# A nanobody against a DUF6876 domain

The target is a DUF6876 domain-containing protein from Xanthocytophaga.

Target sequence: MIASSMNESSSNGSSNRIPNLNQQLAHFTGSEYYYRHMLSRLYYTEGVQYLAQTYRCYWLLDKILIEAALNKNLLKEDFQVWKLTWLREDVFELHCLDGNDRELFKEVIPYSDFVADHLTLWFSDGVLLLPTEY

Starting nanobody, numbered sequentially rather than by an antibody scheme: QVQLQESGGGLVQAGGSLRLSCKASGISVSDYAMTWYRQAPGKERELVALITTGNYIATVDSVKGRFTISRDNVQNTVYLEMNNLKPEDTAVYYCNAVDMPRRVEYWGQGTQVTVSS

In silico complex, binder last:
């Protein structure tokens, strides 16, 4: 995703950054329809679909759900907290914790045009969702 | 017309090697997430390995270190190199292409891999 999207990436500059994207998404309080993630066969909510489409971050869904489906350290974890955090410039950190703040996964994302400083998603019982949709 | 055509399957003794090929027509393999799945008799189809458009690679734990997925954009072909094969690797192997934003998915017809003990 990162290398293949560089020519089409919008600037991830200093203007228009969103401090916490979850606040923009707080109106999603549940989901009637669950989308199947075609690569992992796991599911995600209407709020996550809106996030992916509106902020062009299907790569993030791919990353999270493929790890959730295949990474042995995550397979037994019914509840996962996924945090995407801006570090500097175009660099982000993707972090997964269990429900007790124990680190399960951590990776530096060397380039993304994602426009927010912070985003938290939850993964519960095979479904990626916004915290407000729980 | 989009087609994914698998080849390279066959009968091999345990410990042996095979290379599967998935040649695409009608799409470019560089524009799709490409996945190998397998299905053993009486079991559900399972993901084996994938490579995304951004070259992120993931592999199921049971084949990690033995199987390697790769993509050749010039030949428009995705490969699965399978080494140190075991009888439990016996299955029909399927090539899959996905464009998540458009929710488009294509499947090949499958190629049989049989590993004898």
């Amino acid at each position: 995703m990162i290398a293949s999207s560089m020519n089409e990436s919008s600037s991830n500059g200093s203007s228009n950054r969103i401090p916490n994207l979850n606040q923009q998404l707080a109106h999603f309080t549940g989901s009637e329809y669950y989308y199947r993630h075609m690569l992992s066969r796991l599911y995600y909510t209407e709020g996550v679909q809106y996030l992916a489409q509106t902020y062009r971050c299907y790569w993030l869904l791919d990353k999270i759900l493929i790890e959730a489906a295949l990474n042995k350290n995550l397979l037994k974890e019914d509840f996962q907290v996924w945090k995407l955090t801006w570090l500097r410039e175009d660099v982000f950190e993707l972090h997964c914790l269990d429900g007790n703040d124990r680190e399960l996964f951590k990776e530096v994302i060397p380039y993304s045009d994602f426009v927010a400083d912070h985003l938290t998603l939850w993964f519960s019982d095979g479904v990626l969702l916004l915290p407000t949709e729980y | 017309q989009v087609q994914l055509q698998e080849s390279g399957g066959g009968l091999v003794q345990a410990g042996g090697s095979l290379r599967l090929s998935c040649k695409a027509s009608g799409i470019s393999v560089s524009d799709y997430a490409m996945t190998w799945y397998r299905q053993a008799p009486g079991k559900e189809r399972e993901l084996v390995a994938l490579i995304t458009t951004g070259n992120y690679i993931a592999t199921v734990d049971s084949v990690k270190g033995r199987f390697t997925i790769s993509r050749d954009n010039v030949q428009n072909t995705v490969y699965l190199e399978m080494n140190n094969l075991k009888p439990e690797d016996t299955a029909v192997y399927y090539c899959n292409a996905v464009d998540m934003p458009r929710r488009v998915e294509y499947w090949g017809q499958g190629t049989q891999v049989t590993v004898s003990s």

All structures and binding outcomes here are computed estimates, and none has been measured.

## The L39 loop and the neighbouring helix

The first mutant is A33H, in CDR1. Of this mutant and the starting design, which serves as the current lead, the lead is the better predicted binder. The alanine rests against target loop residue L39, whereas histidine yields no reliable model of the complex. Its polar ring may be too large for the space.

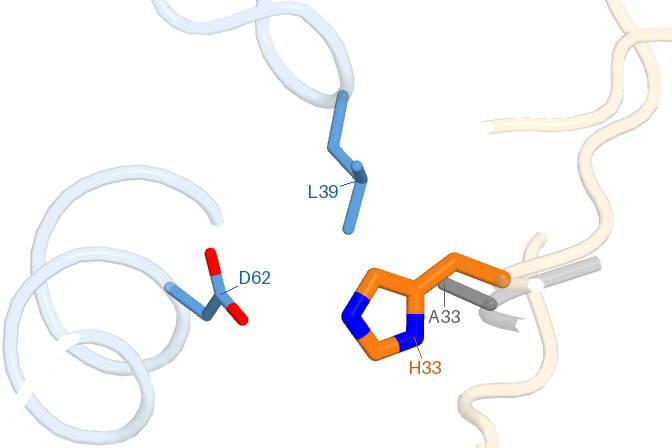
A33H beside target L39 and D62, with the old side chain in gray, the new one in orange and target residues in blue. Only one of the repeated predictions is pictured each time, with dashes for its possible hydrogen bonds; a bond that most other predictions lack is treated as absent in the text.

Predicted binding for Y56R, in CDR2, is far worse than for the current lead. The tyrosine lies against K63 and I66 of a target helix and hydrogen-bonds to E67. With arginine, no dependable pose emerges. It could in principle pair with E67, but repulsion from K63 may outweigh that.

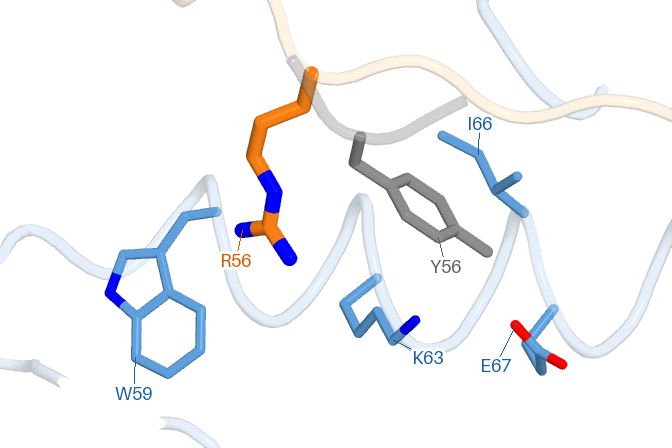
Y56R with target W59, K63, I66 and E67.

At the same position, Y56Q is predicted to perform about on par with the current lead, which stays. Glutamine only grazes target K63, giving up the I66 contact and the E67 hydrogen bond. The aromatic ring therefore seems dispensable when its replacement is neutral.

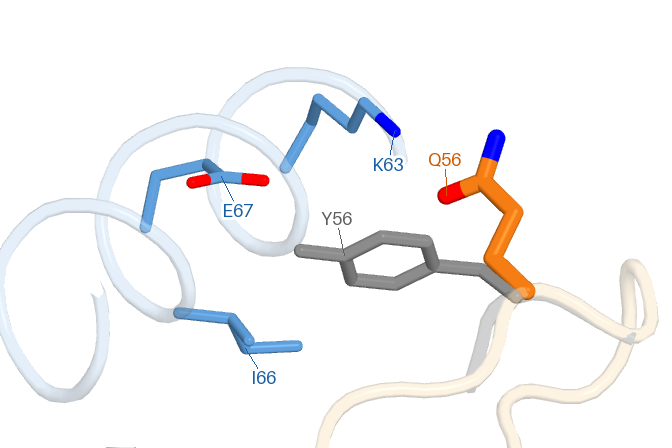
Y56Q with target K63, I66 and E67.

With V98F, in CDR3, the modelled interface binds far worse. Valine nestles against target M38 and L39, while the phenylalanine mutant finds no convincing placement. Both side chains are hydrophobic, so size or shape is the likely problem.

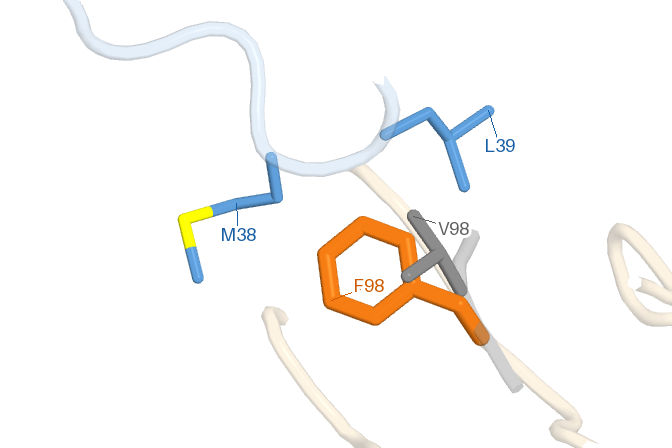
V98F with target M38 and L39.

Between the current lead and the CDR2 double mutant G54S/Y56K, the lead is predicted to bind far better. In the lead, G54 shares a backbone hydrogen bond with target M1, and Y56 covers the helix. The mutant has no trustworthy pose, and the two mutations' effects cannot be separated.

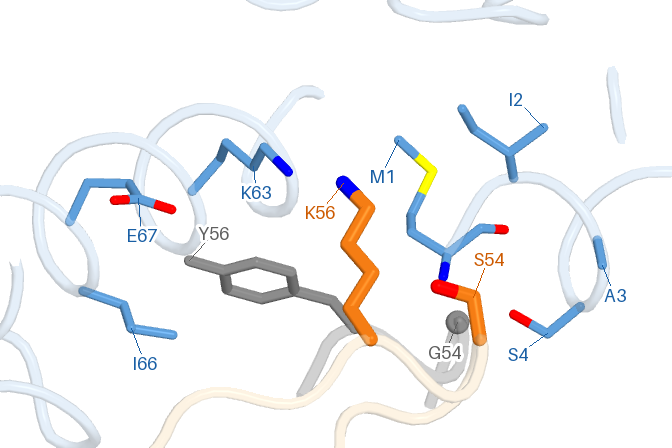
G54S/Y56K laid onto the earlier design's pose, with target M1 to S4, K63, I66 and E67.

Expected binding for Y56K paired with T59Y, also in CDR2, is far below the lead's. T59 only brushes target L70, and the mutant cannot be placed with confidence. The added tyrosine may contribute, but all three mutants with a positive charge at 56 fare badly, which suggests an unfavorable encounter with target K63.

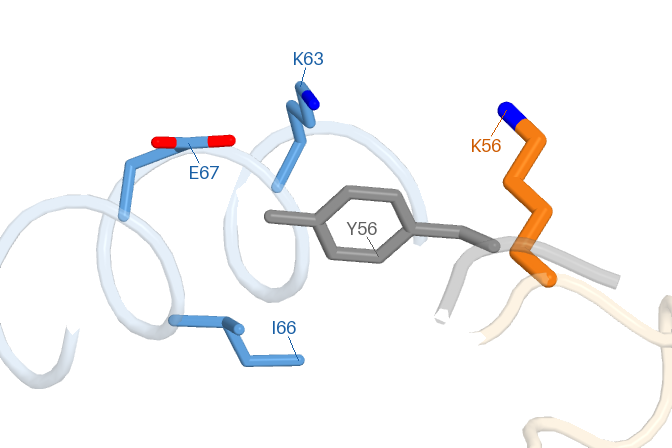
Y56K with target K63, I66 and E67.

## CDR3 and CDR1 around M38 and L39

Against the target, the CDR3 mutant R103Q is predicted to outperform the current lead, and takes its place. Arginine hydrogen-bonds to target Y44 and the backbone of R36, whereas glutamine leans on M38. That exchange does not obviously explain the gain. Removing a positive charge near target R36 and R41 may help.

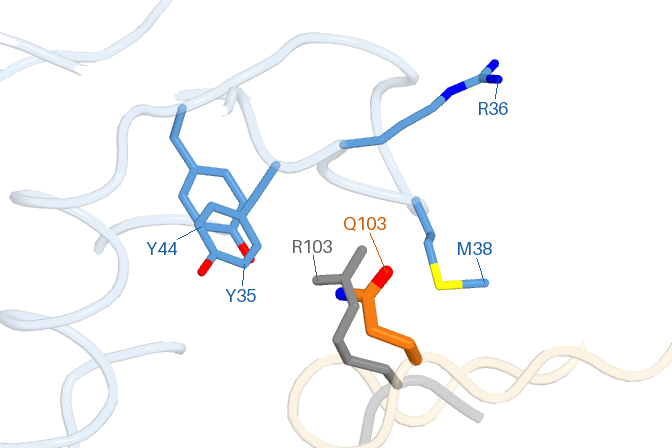
R103Q with target Y35, R36, M38 and Y44.

With A33L added to this lead, the computed interface binds far worse. Alanine's contact with target L39 gives way to an unresolved pose. Leucine would suit L39 chemically, so this result, like that for histidine, points to a lack of room.

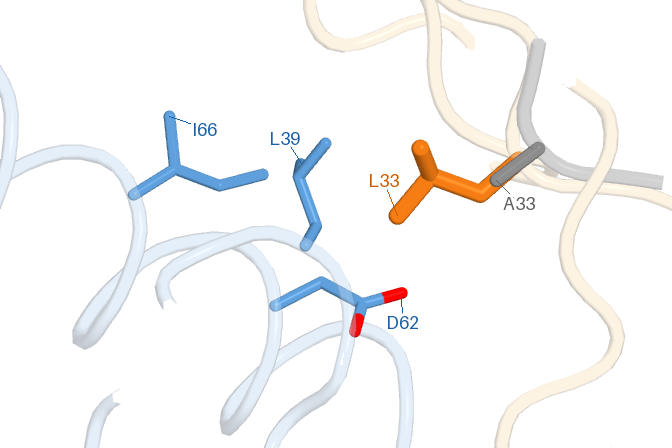
A33L with target L39, D62 and I66.

Of the current lead and the CDR3 mutant P101Q, the better predicted binder is the lead. Proline sits against target Y58, but glutamine makes no lasting contact, and binder M100 loses target Y44. Elsewhere, binder V60 meets target L70 and binder D61 hydrogen-bonds to the target K72 backbone, apparently without making up the loss.

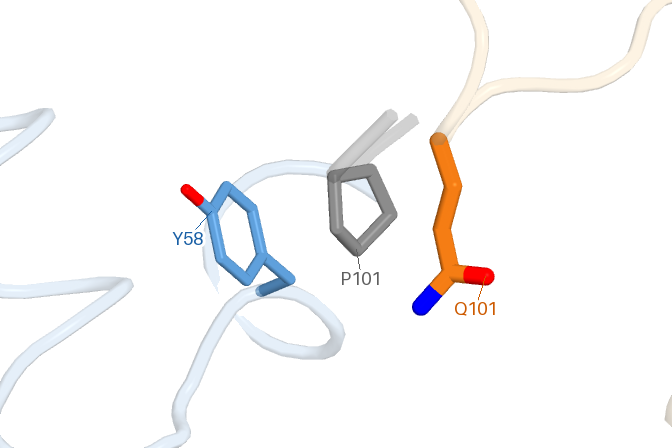
P101Q with target Y58.

Predicted binding for A33G is better than for the current lead, so it is carried forward with R103Q. Glycine has less contact with target L39 than alanine does. However, binder T52 now reaches target D62, and binder Q103 hydrogen-bonds to target Y44. Removing the methyl group plausibly lets the surrounding loops settle closer, consistent with the cost of larger residues here.

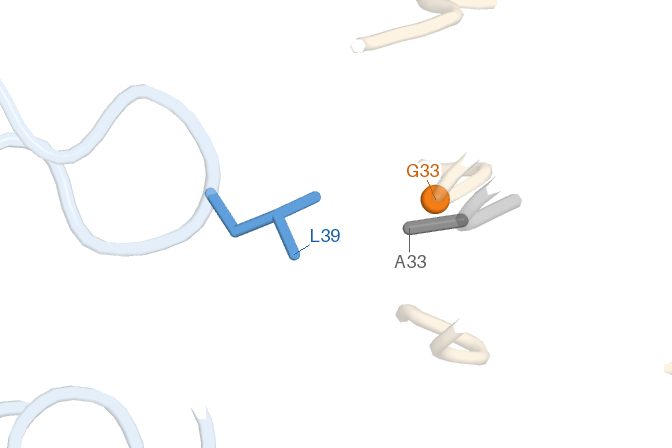
A33G with target L39.

## CDR2 beside I66

The CDR2 mutant L50K is predicted to perform far worse than the current lead. Leucine makes a nonpolar contact with target I66, and lysine leaves no credible pose. Burying a charge against this hydrophobic surface is probably costly.

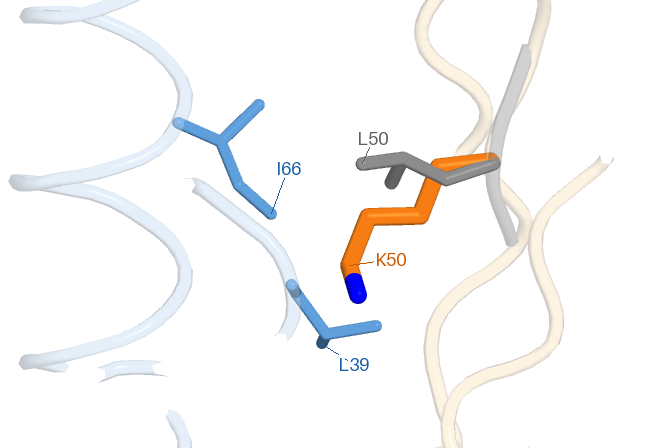
L50K laid onto the earlier design's pose, with target L39 and I66.

For L50Y, the modelled interface also binds far worse. Tyrosine still touches target I66, and binder Y37 gains a hydrogen bond to the target L39 backbone. But binder T52 loses target D62, and binder Y56 loses I66. The larger ring seems to hold its neighbours away from the helix.

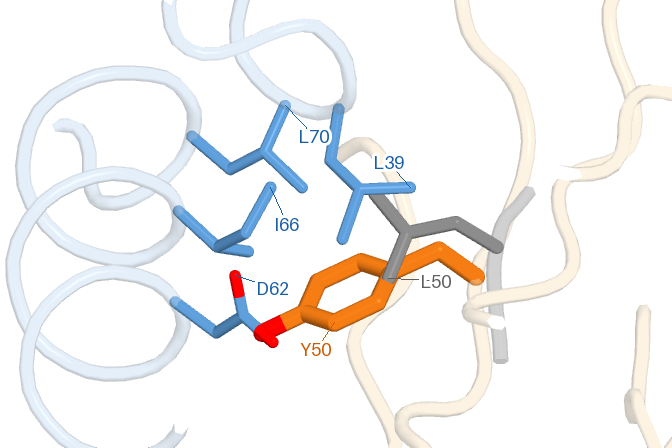
L50Y with target L39, D62, I66 and L70.

Between the current lead and L50I/V104I, neither is the clearly better predicted binder, so the lead stays. Isoleucine at 50 touches target L39 as well as I66, and binder Y56 gains contact with target E67. CDR3 position 104 skims target M38 before and after. Both swaps keep an aliphatic side chain of similar size, which may be why they are tolerated together.

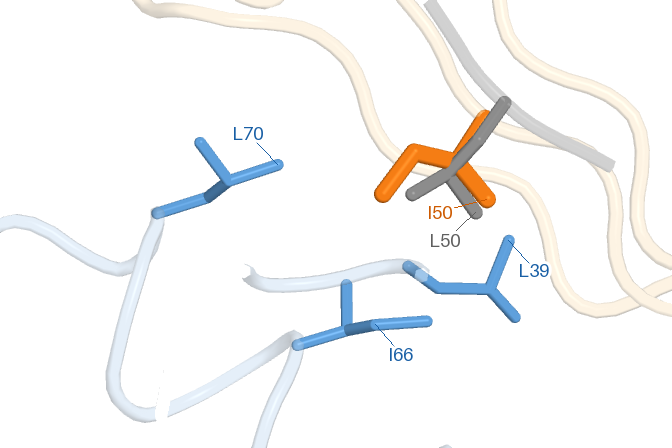
L50I with target L39, I66 and L70.

Expected binding for T52F in CDR2 combined with D99F in CDR3 is far worse than for the lead. Position 52 extends its reach from target D62 to K63 and I66, while position 99 loses its faint contact with target M38. Binder Y56 parts from target I66, Q103 from target Y44, and E105 from target M38. The added bulk may unseat the interface, though neither mutation can be blamed alone.

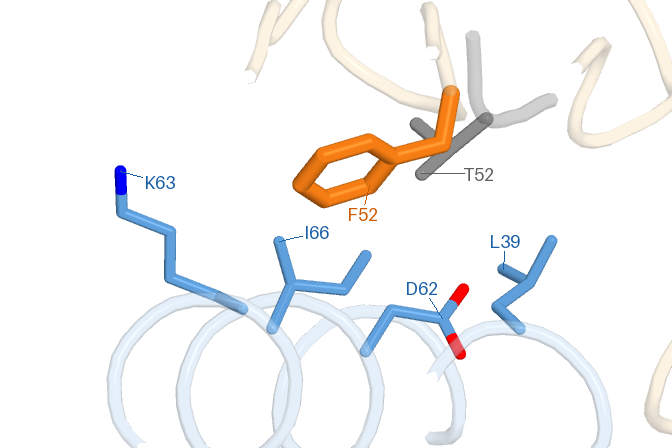
T52F with target L39, D62, K63 and I66.

## CDR3 from Y58 to R41

The CDR3 double mutant M100T/V104L is predicted to perform better than the current lead and replaces it. Threonine keeps methionine's contacts with target H37, M38, Y44 and Y58, and adds a hydrogen bond to the M38 backbone. Leucine at 104, like valine, hardly meets M38. The new bond is a plausible source of the gain, but neither mutation is tested alone.

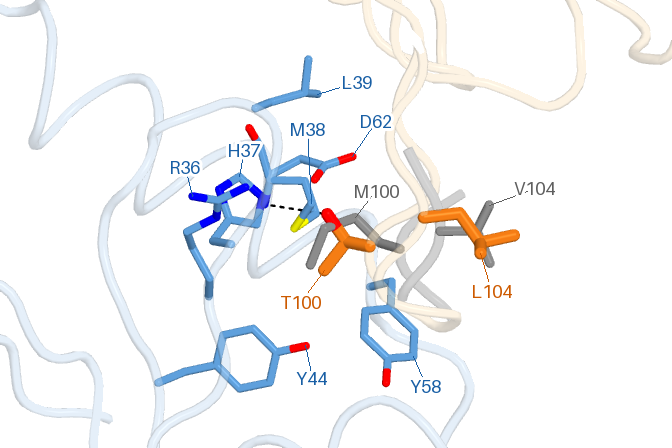
M100T/V104L with target R36, H37, M38, L39, Y44, Y58 and D62.

With P101N, the computed interface binds worse than the lead's. Asparagine touches target Y58 just as proline does, so the contacts do not explain the drop. As glutamine is also unfavorable here, proline may be stiffening the loop or offering the aromatic ring a better nonpolar face.

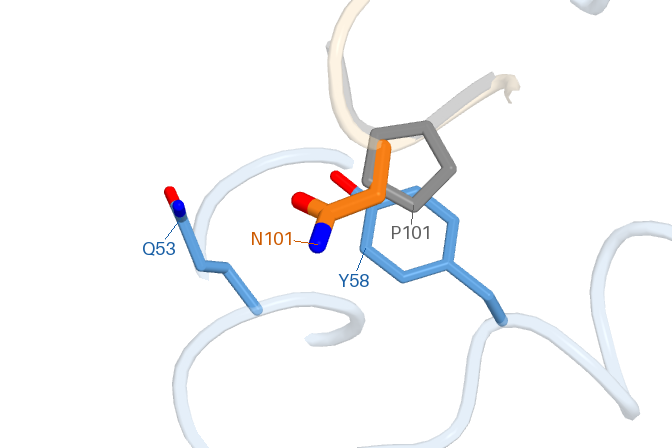
P101N with target Q53 and Y58.

Of the current lead and the CDR3 mutant E105K, the lead is the better predicted binder. Glutamate forms salt bridges with target R36 and R41 and touches M38. Lysine keeps only the M38 contact, and binder Y37 loses its hydrogen bond to R41. The reversed charge probably turns attraction to the two arginines into repulsion.

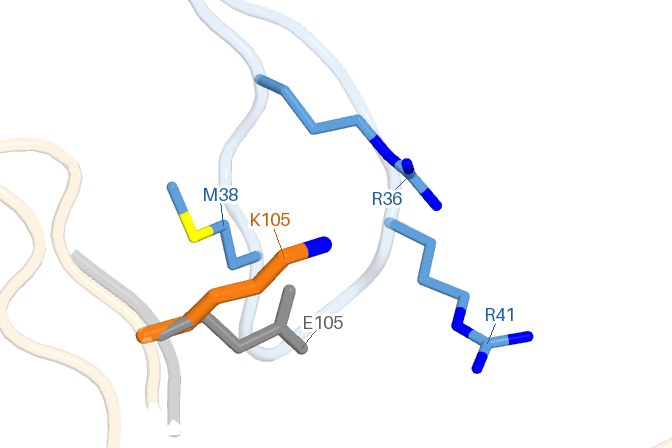
E105K with target R36, M38 and R41.

## What the target wants

The best design carries A33G, M100T, R103Q and V104L. It has a confidently modelled interface and is predicted to bind far better than the starting nanobody.

Final sequence: QVQLQESGGGLVQAGGSLRLSCKASGISVSDYGMTWYRQAPGKERELVALITTGNYIATVDSVKGRFTISRDNVQNTVYLEMNNLKPEDTAVYYCNAVDTPRQLEYWGQGTQVTVSS

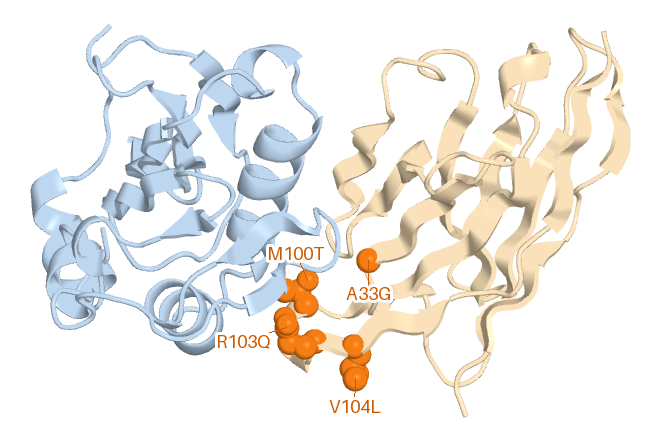
The final complex, with the target in pale blue, the binder in pale orange and side chains that differ from the start as orange spheres.

Around target M38, L39 and I66, the predictions favor a close fit with compact binder residues: glycine at 33, valine at 98, and leucine or isoleucine at 50. Larger residues at these positions, or lysine at 50, are disfavored. Binder T52 spans target L39 and D62. Position 56 accepts tyrosine or glutamine, but a positive charge there appears best avoided.

In CDR3, the predictions favor threonine at 100, accompanied by leucine at 104, with the threonine reaching target H37, M38, Y44 and Y58. They also favor proline over an amide side chain at 101, against target Y58. Near target R36 and R41, they prefer neutral glutamine at 103 and acidic glutamate at 105 to positively charged residues, with framework Y37 supplying a further hydrogen bond to R41.